# Designing a minibinder against a Streptomyces VapC toxin

The target was a VapC family toxin from a type II toxin-antitoxin system of Streptomyces.

Target sequence: MIVPDTSALVGFLVGGDIAAERIRGLFTREIPAVVRGIELDCASVLSVLTHRHDLPPSSADRALTLLSRLNLRYYDPAPLLPRVRELDPHLAPADACHIALAETLRVPLLTMDRRLVGIPGARCPTRIIRR

Starting binder sequence: MEPYWFEITKGKRRYALIIEYDPEYPDEEPDLILNNGNVPKPKGAKFVETRTVEDDEMDIEDLIDEAVKKVRRIASQ

Predicted structure:
Amino acid sequence: MIVPDTSALVGFLVGGDIAAERIRGLFTREIPAVVRGIELDCASVLSVLTHRHDLPPSSADRALTLLSRLNLRYYDPAPLLPRVRELDPHLAPADACHIALAETLRVPLLTMDRRLVGIPGARCPTRIIRR
Amino acid sequence: MEPYWFEITKGKRRYALIIEYDPEYPDEEPDLILNNGNVPKPKGAKFVETRTVEDDEMDIEDLIDEAVKKVRRIASQ
């Protein structure tokens, strides 16, 4: 299994470059395990991209349809909250929650977000996809 | 494709960095795996170097950038 954060999952859904192809390749080999609620975070990112004219609205619609059909393994965030509180207080709670899930499952975090690189005290490997 | 292995000490923090470089796409950014702490090198990864810096000398992103440049040089030989 592998734990994608919001950046990696959006990259999977709408990316058209080699970085996105690498994420798609990983999802053929690994079951994506996600924190429940990531769907709304993805929807928020897609909404920002369409508002900025960086993504056609039709592409955002197709991405949300694809997301609803993906074979994702969902995990509730509530059991992770004690660990979220222990992690770097400068992390957004959602980001800390992705790290906490990866730690609990003993699998890599997958991210395109450079802010999640080298987080102090994190106990999971981090697979970093850079564009 | 052969992964490249770096050991990094930044102040008191230790990292192991794996760079998965694809020579068919030399201009693209490689995939990276960063581990916190002391982890064993995976079988099949090529050790490149151990790098030690002071905590305020370089950011981890800069260390990764330099490692990627070094892998590109090695792969072009």
């Amino acid at each position: 299994m592998i734990v994608p954060d919001t950046s990696a999952l959006v990259g999977f859904l709408v990316g058209g470059d080699i970085a996105a192809e690498r994420i798609r390749g990983l999802f053929t080999r690994e079951i994506p395990a996600v924190v429940r609620g990531i769907e709304l975070d993805c929807a928020s990112v897609l909404s920002v991209l369409t508002h900025r004219h960086d993504l056609p609205p039709s592409s955002a619609d197709r991405a949300l349809t694809l997301l609803s059909r993906l074979n994702l393994r969902y995990y509730d965030p509530a059991p992770l909250l004690p660990r979220v509180r222990e992690l770097d207080p400068h992390l957004a709670p959602a980001d800390a929650c992705h790290i906490a899930l990866a730690e609990t499952l003993r699998v890599p975090l997958l991210t395109m977000d450079r802010r999640l690189v080298g987080i102090p005290g994190a106990r999971c490997p981090t697979r970093i996809i850079r564009r | 494709m052969e992964p490249y292995w770096f050991e990094i000490t930044k102040g008191k923090r230790r990292y192991a960095l794996i760079i998965e470089y694809d020579p068919e796409y030399p201009d693209e950014e490689p995939d990276l795996i960063l581990n916190n702490g002391n982890v064993p090198k995976p079988k099949g990864a090529k050790f490149v170097e151990t790098r030690t810096v002071e905590d305020d000398e370089m950011d981890i992103e800069d260390l990764i950038d330099e490692a990627v440049k070094k892998v590109r040089r090695i792969a072009s030989q």

Nothing here rests on binding measurements; every structure and every effect is a computed prediction.

## Around the target's Ile18 and Arg130

As a result of E28Y, predicted affinity decreased. Glu28, in a binder loop, had rested against the target's Ile18, and tyrosine did the same, so the contacts did not explain the loss.

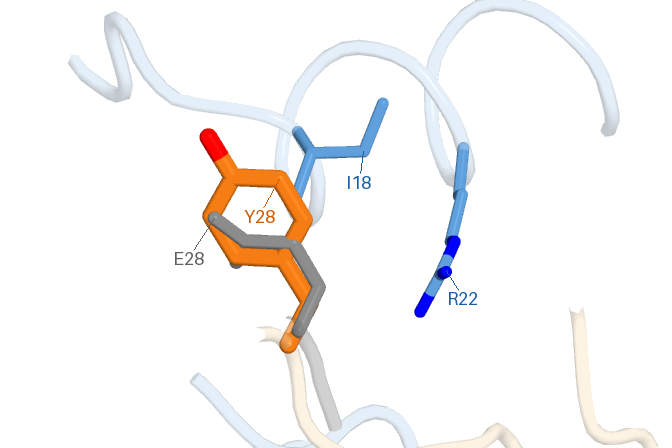
The E28Y replacement near the target's Ile18 and Arg22, with the old side chain in gray, the new one in orange and target residues in blue. The close-ups each come from a single predicted structure, whose polar contacts are dashed; only those that persist from model to model count as bonds in the text.

Carrying D65Y, the binder was expected to attach less firmly. Asp65, on the binder's helix, had formed a salt bridge with the target's Arg130, whereas tyrosine found no lasting partner. Giving up a charge pair with nothing in return was the likely cost.

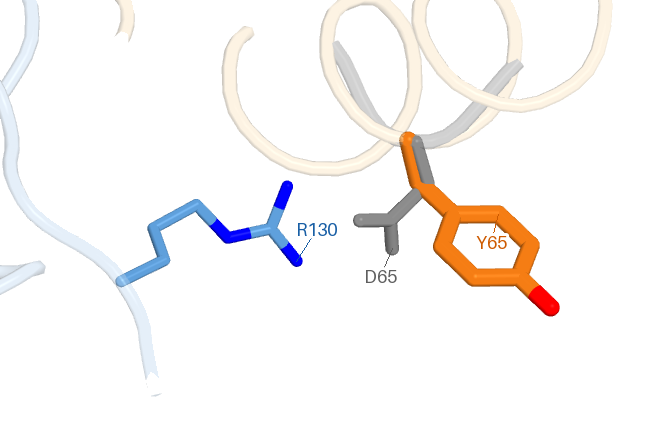
The D65Y replacement beside the target's Arg130.

## The paired strands and the target's Gly118 loop

Under L32Y, modelled binding was far worse. Leu32, on the binder's third strand, made a backbone hydrogen bond with the target's Ile128 and lay against Ile128 and Arg130. Tyrosine kept these contacts and reached the target's Val117, but the binder's Tyr15 lost its hold on the target's Gly118, and the binder's Asn36 its bond to Ile119. The larger ring may have pushed that target loop away.

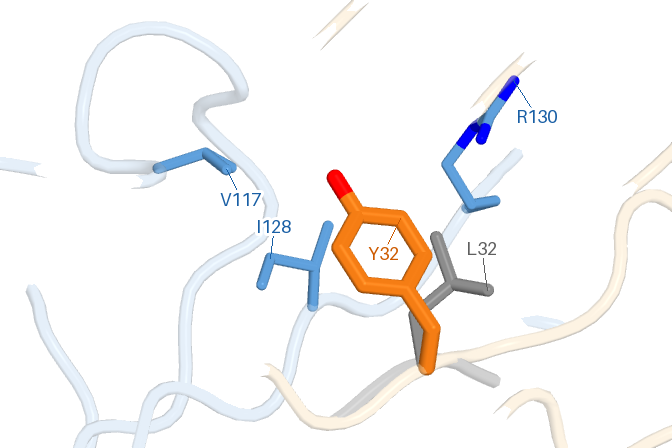
The L32Y replacement among the target's Val117, Ile128 and Arg130.

N35V left the predicted hold on the target about as it was. Asparagine and valine, farther along the same strand, both leaned on the target's Pro125, suggesting that this contact did not need a polar group.

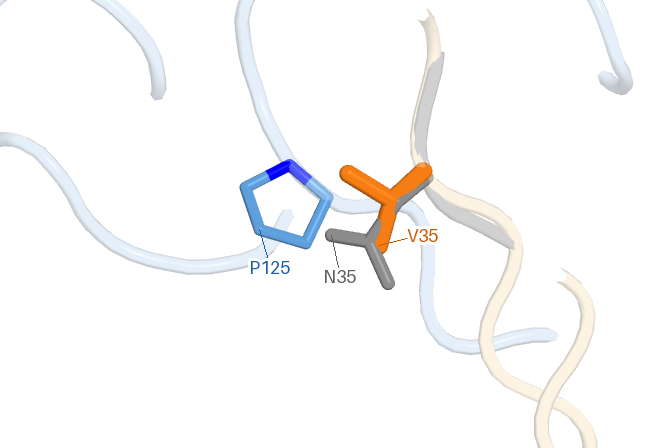
The N35V replacement next to the target's Pro125.

The replacement I33V seemed, in the model, to help binding, and this mutant became the running best. Valine lay against the target's Arg127, as isoleucine had. Elsewhere, the backbone of the binder's Pro30 gained a hydrogen bond to the target's Arg22, while the binder's Glu20 lost its salt bridge to Arg127. These mixed changes offered no clear cause for the gain.

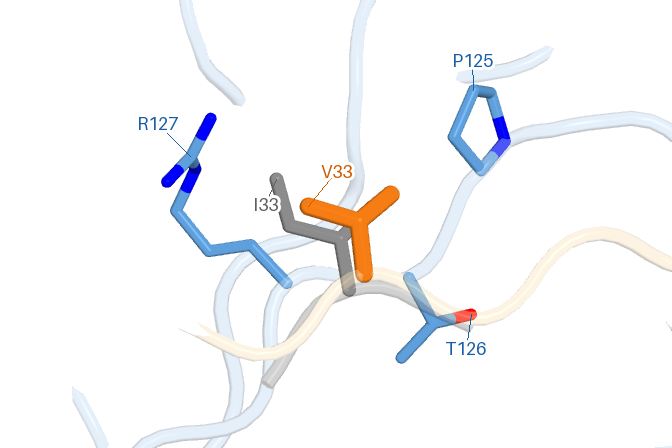
The I33V replacement alongside the target's Pro125, Thr126 and Arg127.

As a result of Y15I, computed affinity fell sharply. Tyr15, on the binder's second strand, had covered the target's Gly118 and hydrogen-bonded to its backbone. Isoleucine made no stable contact, and a new bond from the binder's Arg13 to Gly118 did not compensate. Glycine leaves the backbone exposed, and the shorter, branched side chain probably could not reach across it.

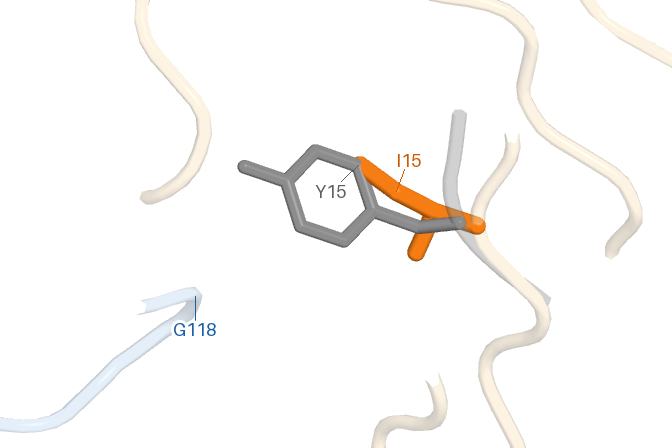
The Y15I replacement near the target's Gly118.

Carrying D31A, the binder was predicted to attach less firmly. Asp31, on the third strand, had formed a salt bridge with the target's Arg22, which alanine only grazed. Although the binder's Glu28 took up that arginine, the result suggested that position 31 benefited from a negative charge.

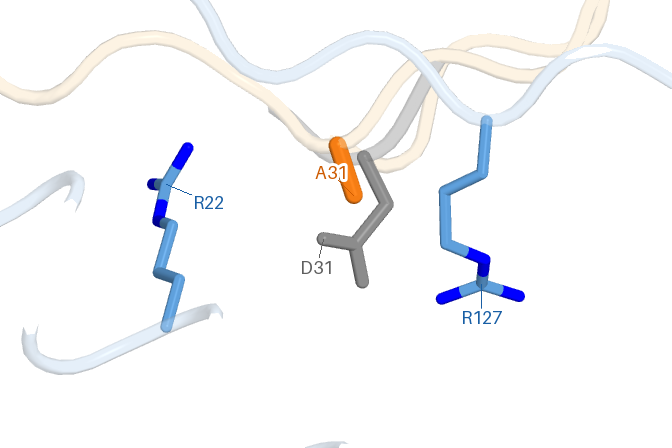
The D31A replacement with the target's Arg22 and Arg127.

Under L34Y, predicted binding was much worse. Tyrosine preserved the backbone hydrogen bond between the binder's Leu34 and the target's Thr126, and added contacts with the target's Val117 and Gly118. However, the binder's Tyr15 lost its bond to Gly118. Positions 32 and 34 point to the same face of the strand, and a large ring at either apparently disturbed the fit of the target loop.

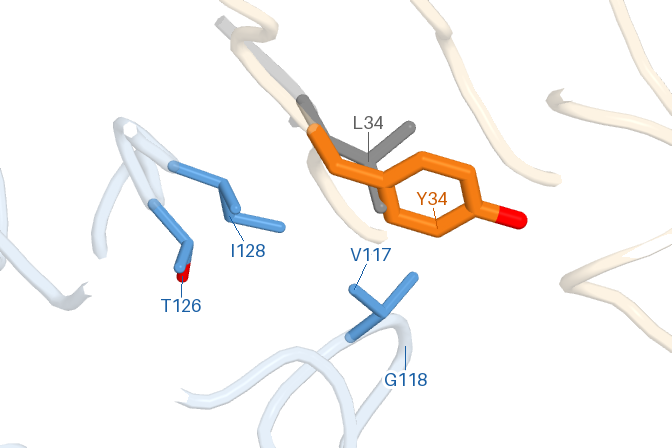
The L34Y replacement among the target's Val117, Gly118, Thr126 and Ile128.

## The binder's helix and the margins of the sheet

E61M left the modelled hold on the target tighter, and the mutant became the running best. Glu61, on the binder's helix, had touched only the target's Arg114, whereas methionine also reached Val117, Ile128 and Arg130. Its flexible, nonpolar chain probably suited a patch formed by hydrophobic residues and the hydrocarbon stems of arginines. The binder also gained salt bridges, from Asp31 to the target's Arg127 and from Asp65 to Arg114.

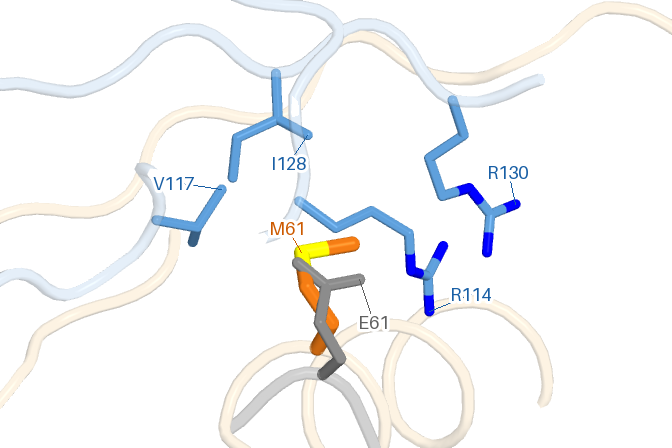
The E61M replacement with the target's Arg114, Val117, Ile128 and Arg130.

Together, W5M, D31E, N35F and N36P seemed to help predicted binding, and all were carried into the running best. Position 5, on the binder's first strand, had no lasting target contact before or after. Glu31 kept the salt bridge to the target's Arg127 but not the one to Arg22. Phe35 settled on the target's Pro125, which asparagine had by then only brushed. Pro36 traded hydrogen bonds to the backbone of the target's Ile119 and Ala122 for packing against Arg123 and Cys124. Better nonpolar contact may have helped, but no single replacement could be credited.

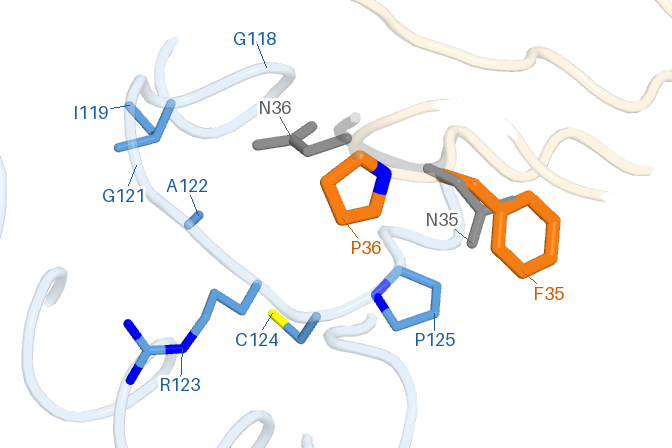
The N35F and N36P replacements along the target's loop from Gly118 to Pro125.

As a result of Y15F, predicted affinity held roughly steady, and tyrosine was retained. Phenylalanine still covered the target's Gly118 but lacked the hydroxyl to bond with it; the binder's Arg13 bonded there instead. Since Arg13 had done the same in the isoleucine mutant without rescuing it, the aromatic ring appeared to be what mattered.

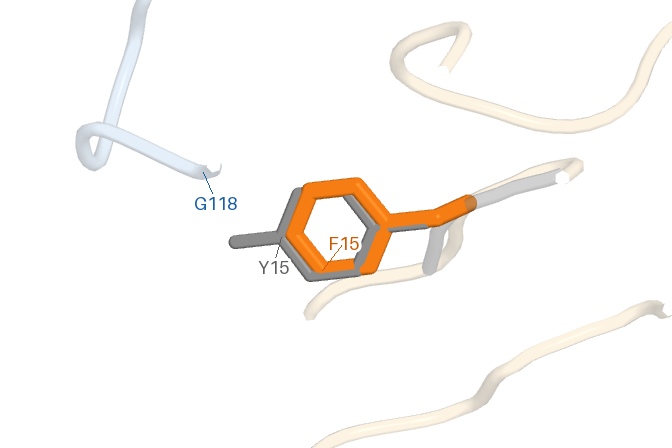
The Y15F replacement near the target's Gly118.

Carrying P30Y, the binder was expected to attach less firmly. In the binder loop, the backbone of Pro30 had bonded to the target's Arg22. Tyrosine instead lay against the target's Arg130 and hydrogen-bonded to it, while the binder's Glu29 and Met61 ceased to pack there. The new contact apparently came at the expense of existing ones, and the loop also lost the stiffness of proline.

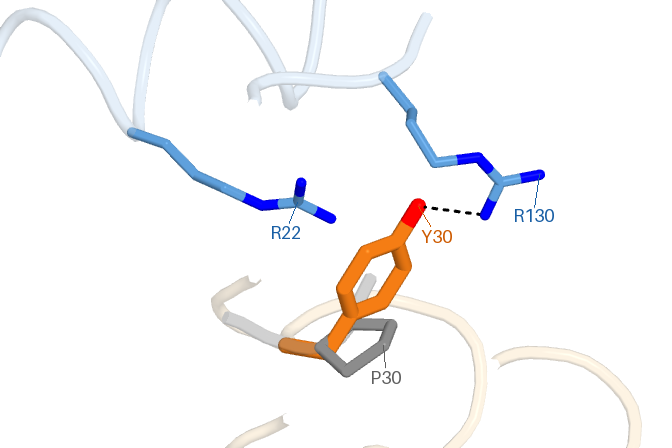
The P30Y replacement with the target's Arg22 and Arg130.

Under D65G, modelled binding was essentially unaffected, and aspartate stayed. Glycine gave up the salt bridges to the target's Arg114 and Arg130, but the binder's Asp59 and Asp62 paired with Arg114, and the binder's Arg72 no longer sat close to the like charge of Arg130. Such compensation, or simply the absence of a bulky ring, may explain why glycine was tolerated where tyrosine had not been.

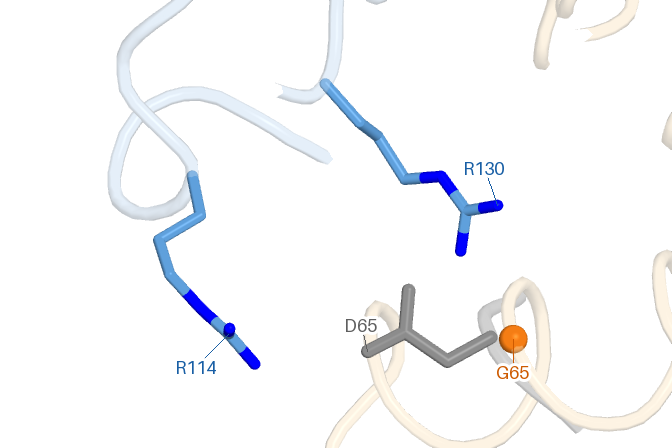
The D65G replacement with the target's Arg114 and Arg130.

The reversion M61E left the predicted hold looser than that of the running best. Glutamate formed a salt bridge with the target's Arg114 but lost methionine's contacts with Val117, Ile128 and Arg130. Nonpolar coverage of this patch thus seemed worth more than a charge pair at its edge.

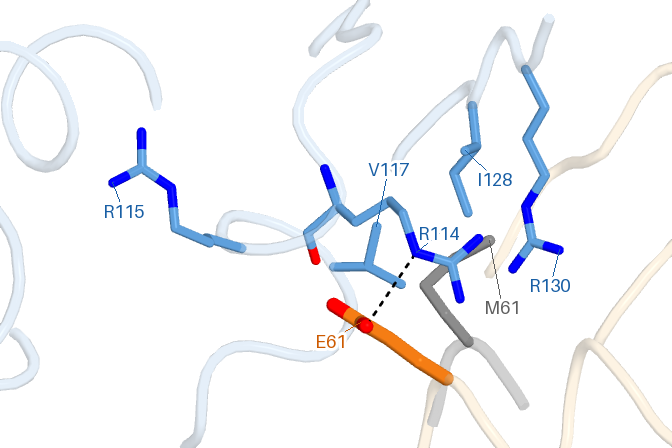
The M61E replacement with the target's Arg114, Arg115, Val117, Ile128 and Arg130.

In combination, E29S, E31R, F35Y and M61F seemed to hurt computed binding severely. Ser29 lost the glutamate's salt bridge to the target's Arg130, and Arg31 put a positive charge beside the target's Arg127, where there had been an attraction. Tyr35 stayed on the target's Pro125, while Phe61 kept methionine's contacts except with Arg130. The less favorable charges were a plausible cause, although the effects could not be separated.

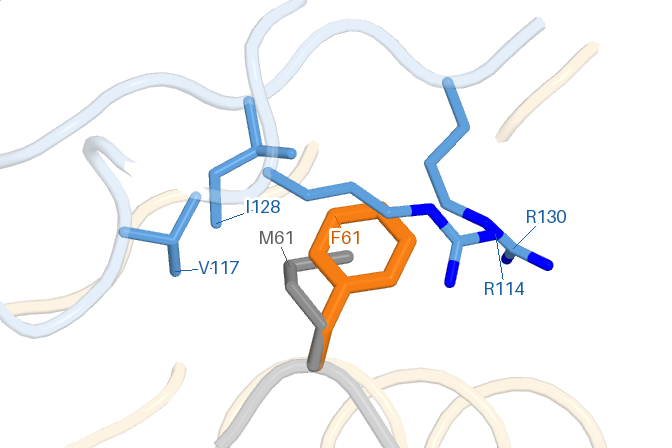
The M61F replacement with the target's Arg114, Val117, Ile128 and Arg130.

## Beside the target's arginines

As a result of L32Q, predicted affinity decreased. Glutamine kept the backbone bond to the target's Ile128 and added a hydrogen bond to Arg130, against which leucine had packed, but the binder's Met61 lost touch with that arginine. Taken with the tyrosine mutant, this suggested that position 32 preferred a nonpolar side chain of moderate size.

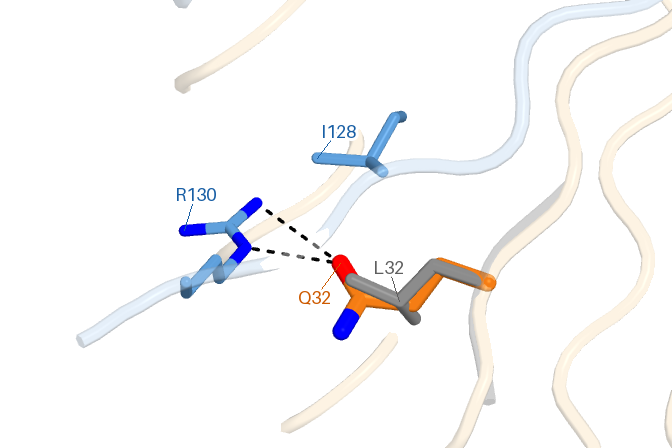
The L32Q replacement with the target's Ile128 and Arg130.

Carrying P30N, the binder was predicted to attach less firmly. Asparagine preserved the backbone bond to the target's Arg22, and nearby contacts shifted only modestly, so they gave no clear explanation. As both substitutes for Pro30 had fared worse, its ring may have served to hold the loop in shape.

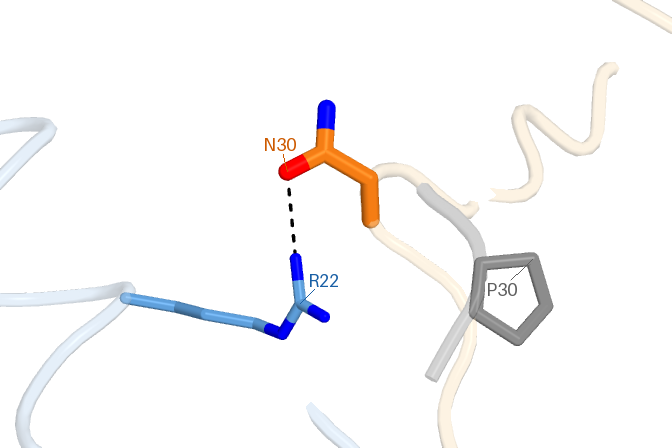
The P30N replacement near the target's Arg22.

Under E29D, computed binding was about the same, and glutamate was kept. In the binder loop, aspartate maintained the salt bridge to the target's Arg130 and exchanged packing on Arg22 for a backbone hydrogen bond to it. Either acid appeared long enough to serve.

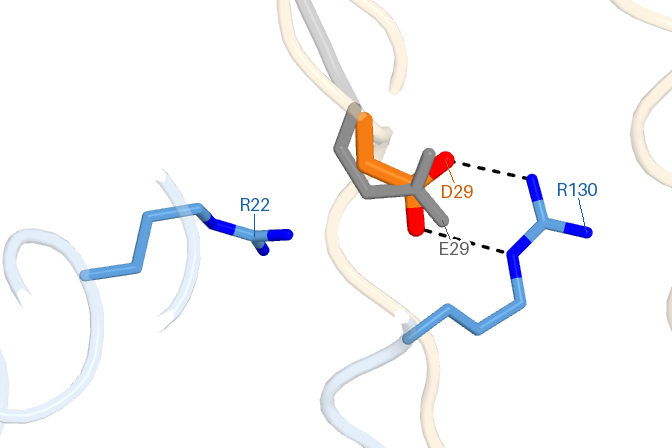
The E29D replacement with the target's Arg22 and Arg130.

V33S left the expected hold much as it was, and valine remained. Serine hydrogen-bonded to the target's Arg127 instead of packing against it. An arginine offers both a polar tip and a nonpolar stem, and a small side chain could apparently use either.

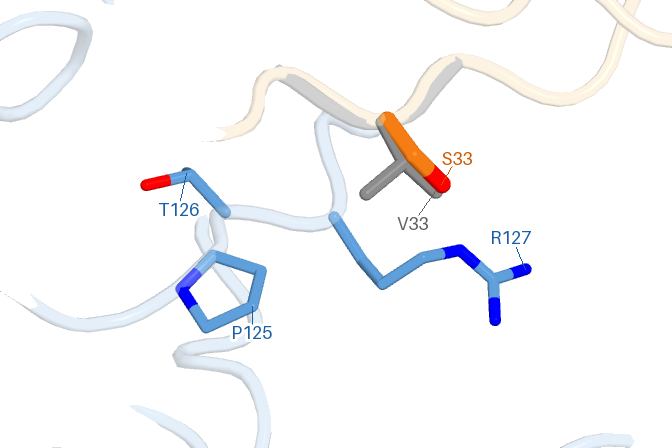
The V33S replacement alongside the target's Pro125, Thr126 and Arg127.

## The interface as a whole

The best design overall carried W5M, D31E, I33V, N35F, N36P and E61M. It was predicted to bind far better than the starting design, and its interface was modelled with confidence.

Final binder sequence: MEPYMFEITKGKRRYALIIEYDPEYPDEEPELVLFPGNVPKPKGAKFVETRTVEDDEMDIMDLIDEAVKKVRRIASQ

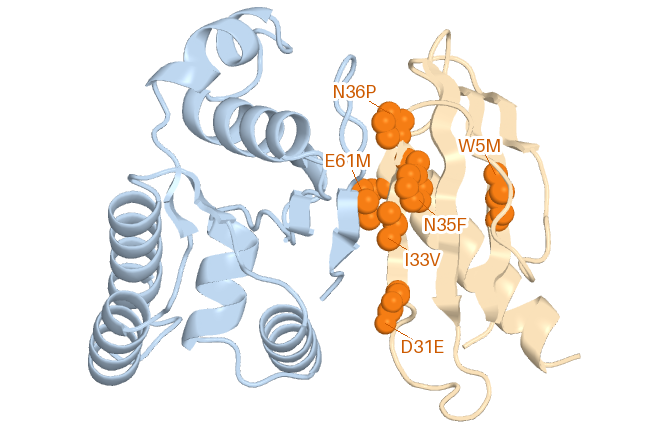
The final complex, with the target in pale blue, the binder in pale orange and the side chains that differ from the start as orange spheres.

The predictions favored a binder that paired its strand with the target's, through the backbone of Leu32 and Leu34 to the target's Ile128 and Thr126. Leucine was preferred at both positions, with a small residue between them at 33. An aromatic ring at binder position 15 covered the target's Gly118, and methionine at 61 spanned the target's Arg114, Val117, Ile128 and Arg130. Phe35 and Pro36 fitted the target's stretch from Arg123 to Pro125, although they were favored only as part of a group.

Around this core, the predictions favored acids at binder positions 29 and 31, facing the target's Arg130 and Arg127, with proline between them; the acid at 65 was less essential. They disfavored tyrosine at 28, 30, 32, 34 and 65, a polar residue at 32 or 61, loss of the ring at 15 and, more tentatively, a positive charge facing the target's arginines. Added contacts were of little value when they displaced those already in place.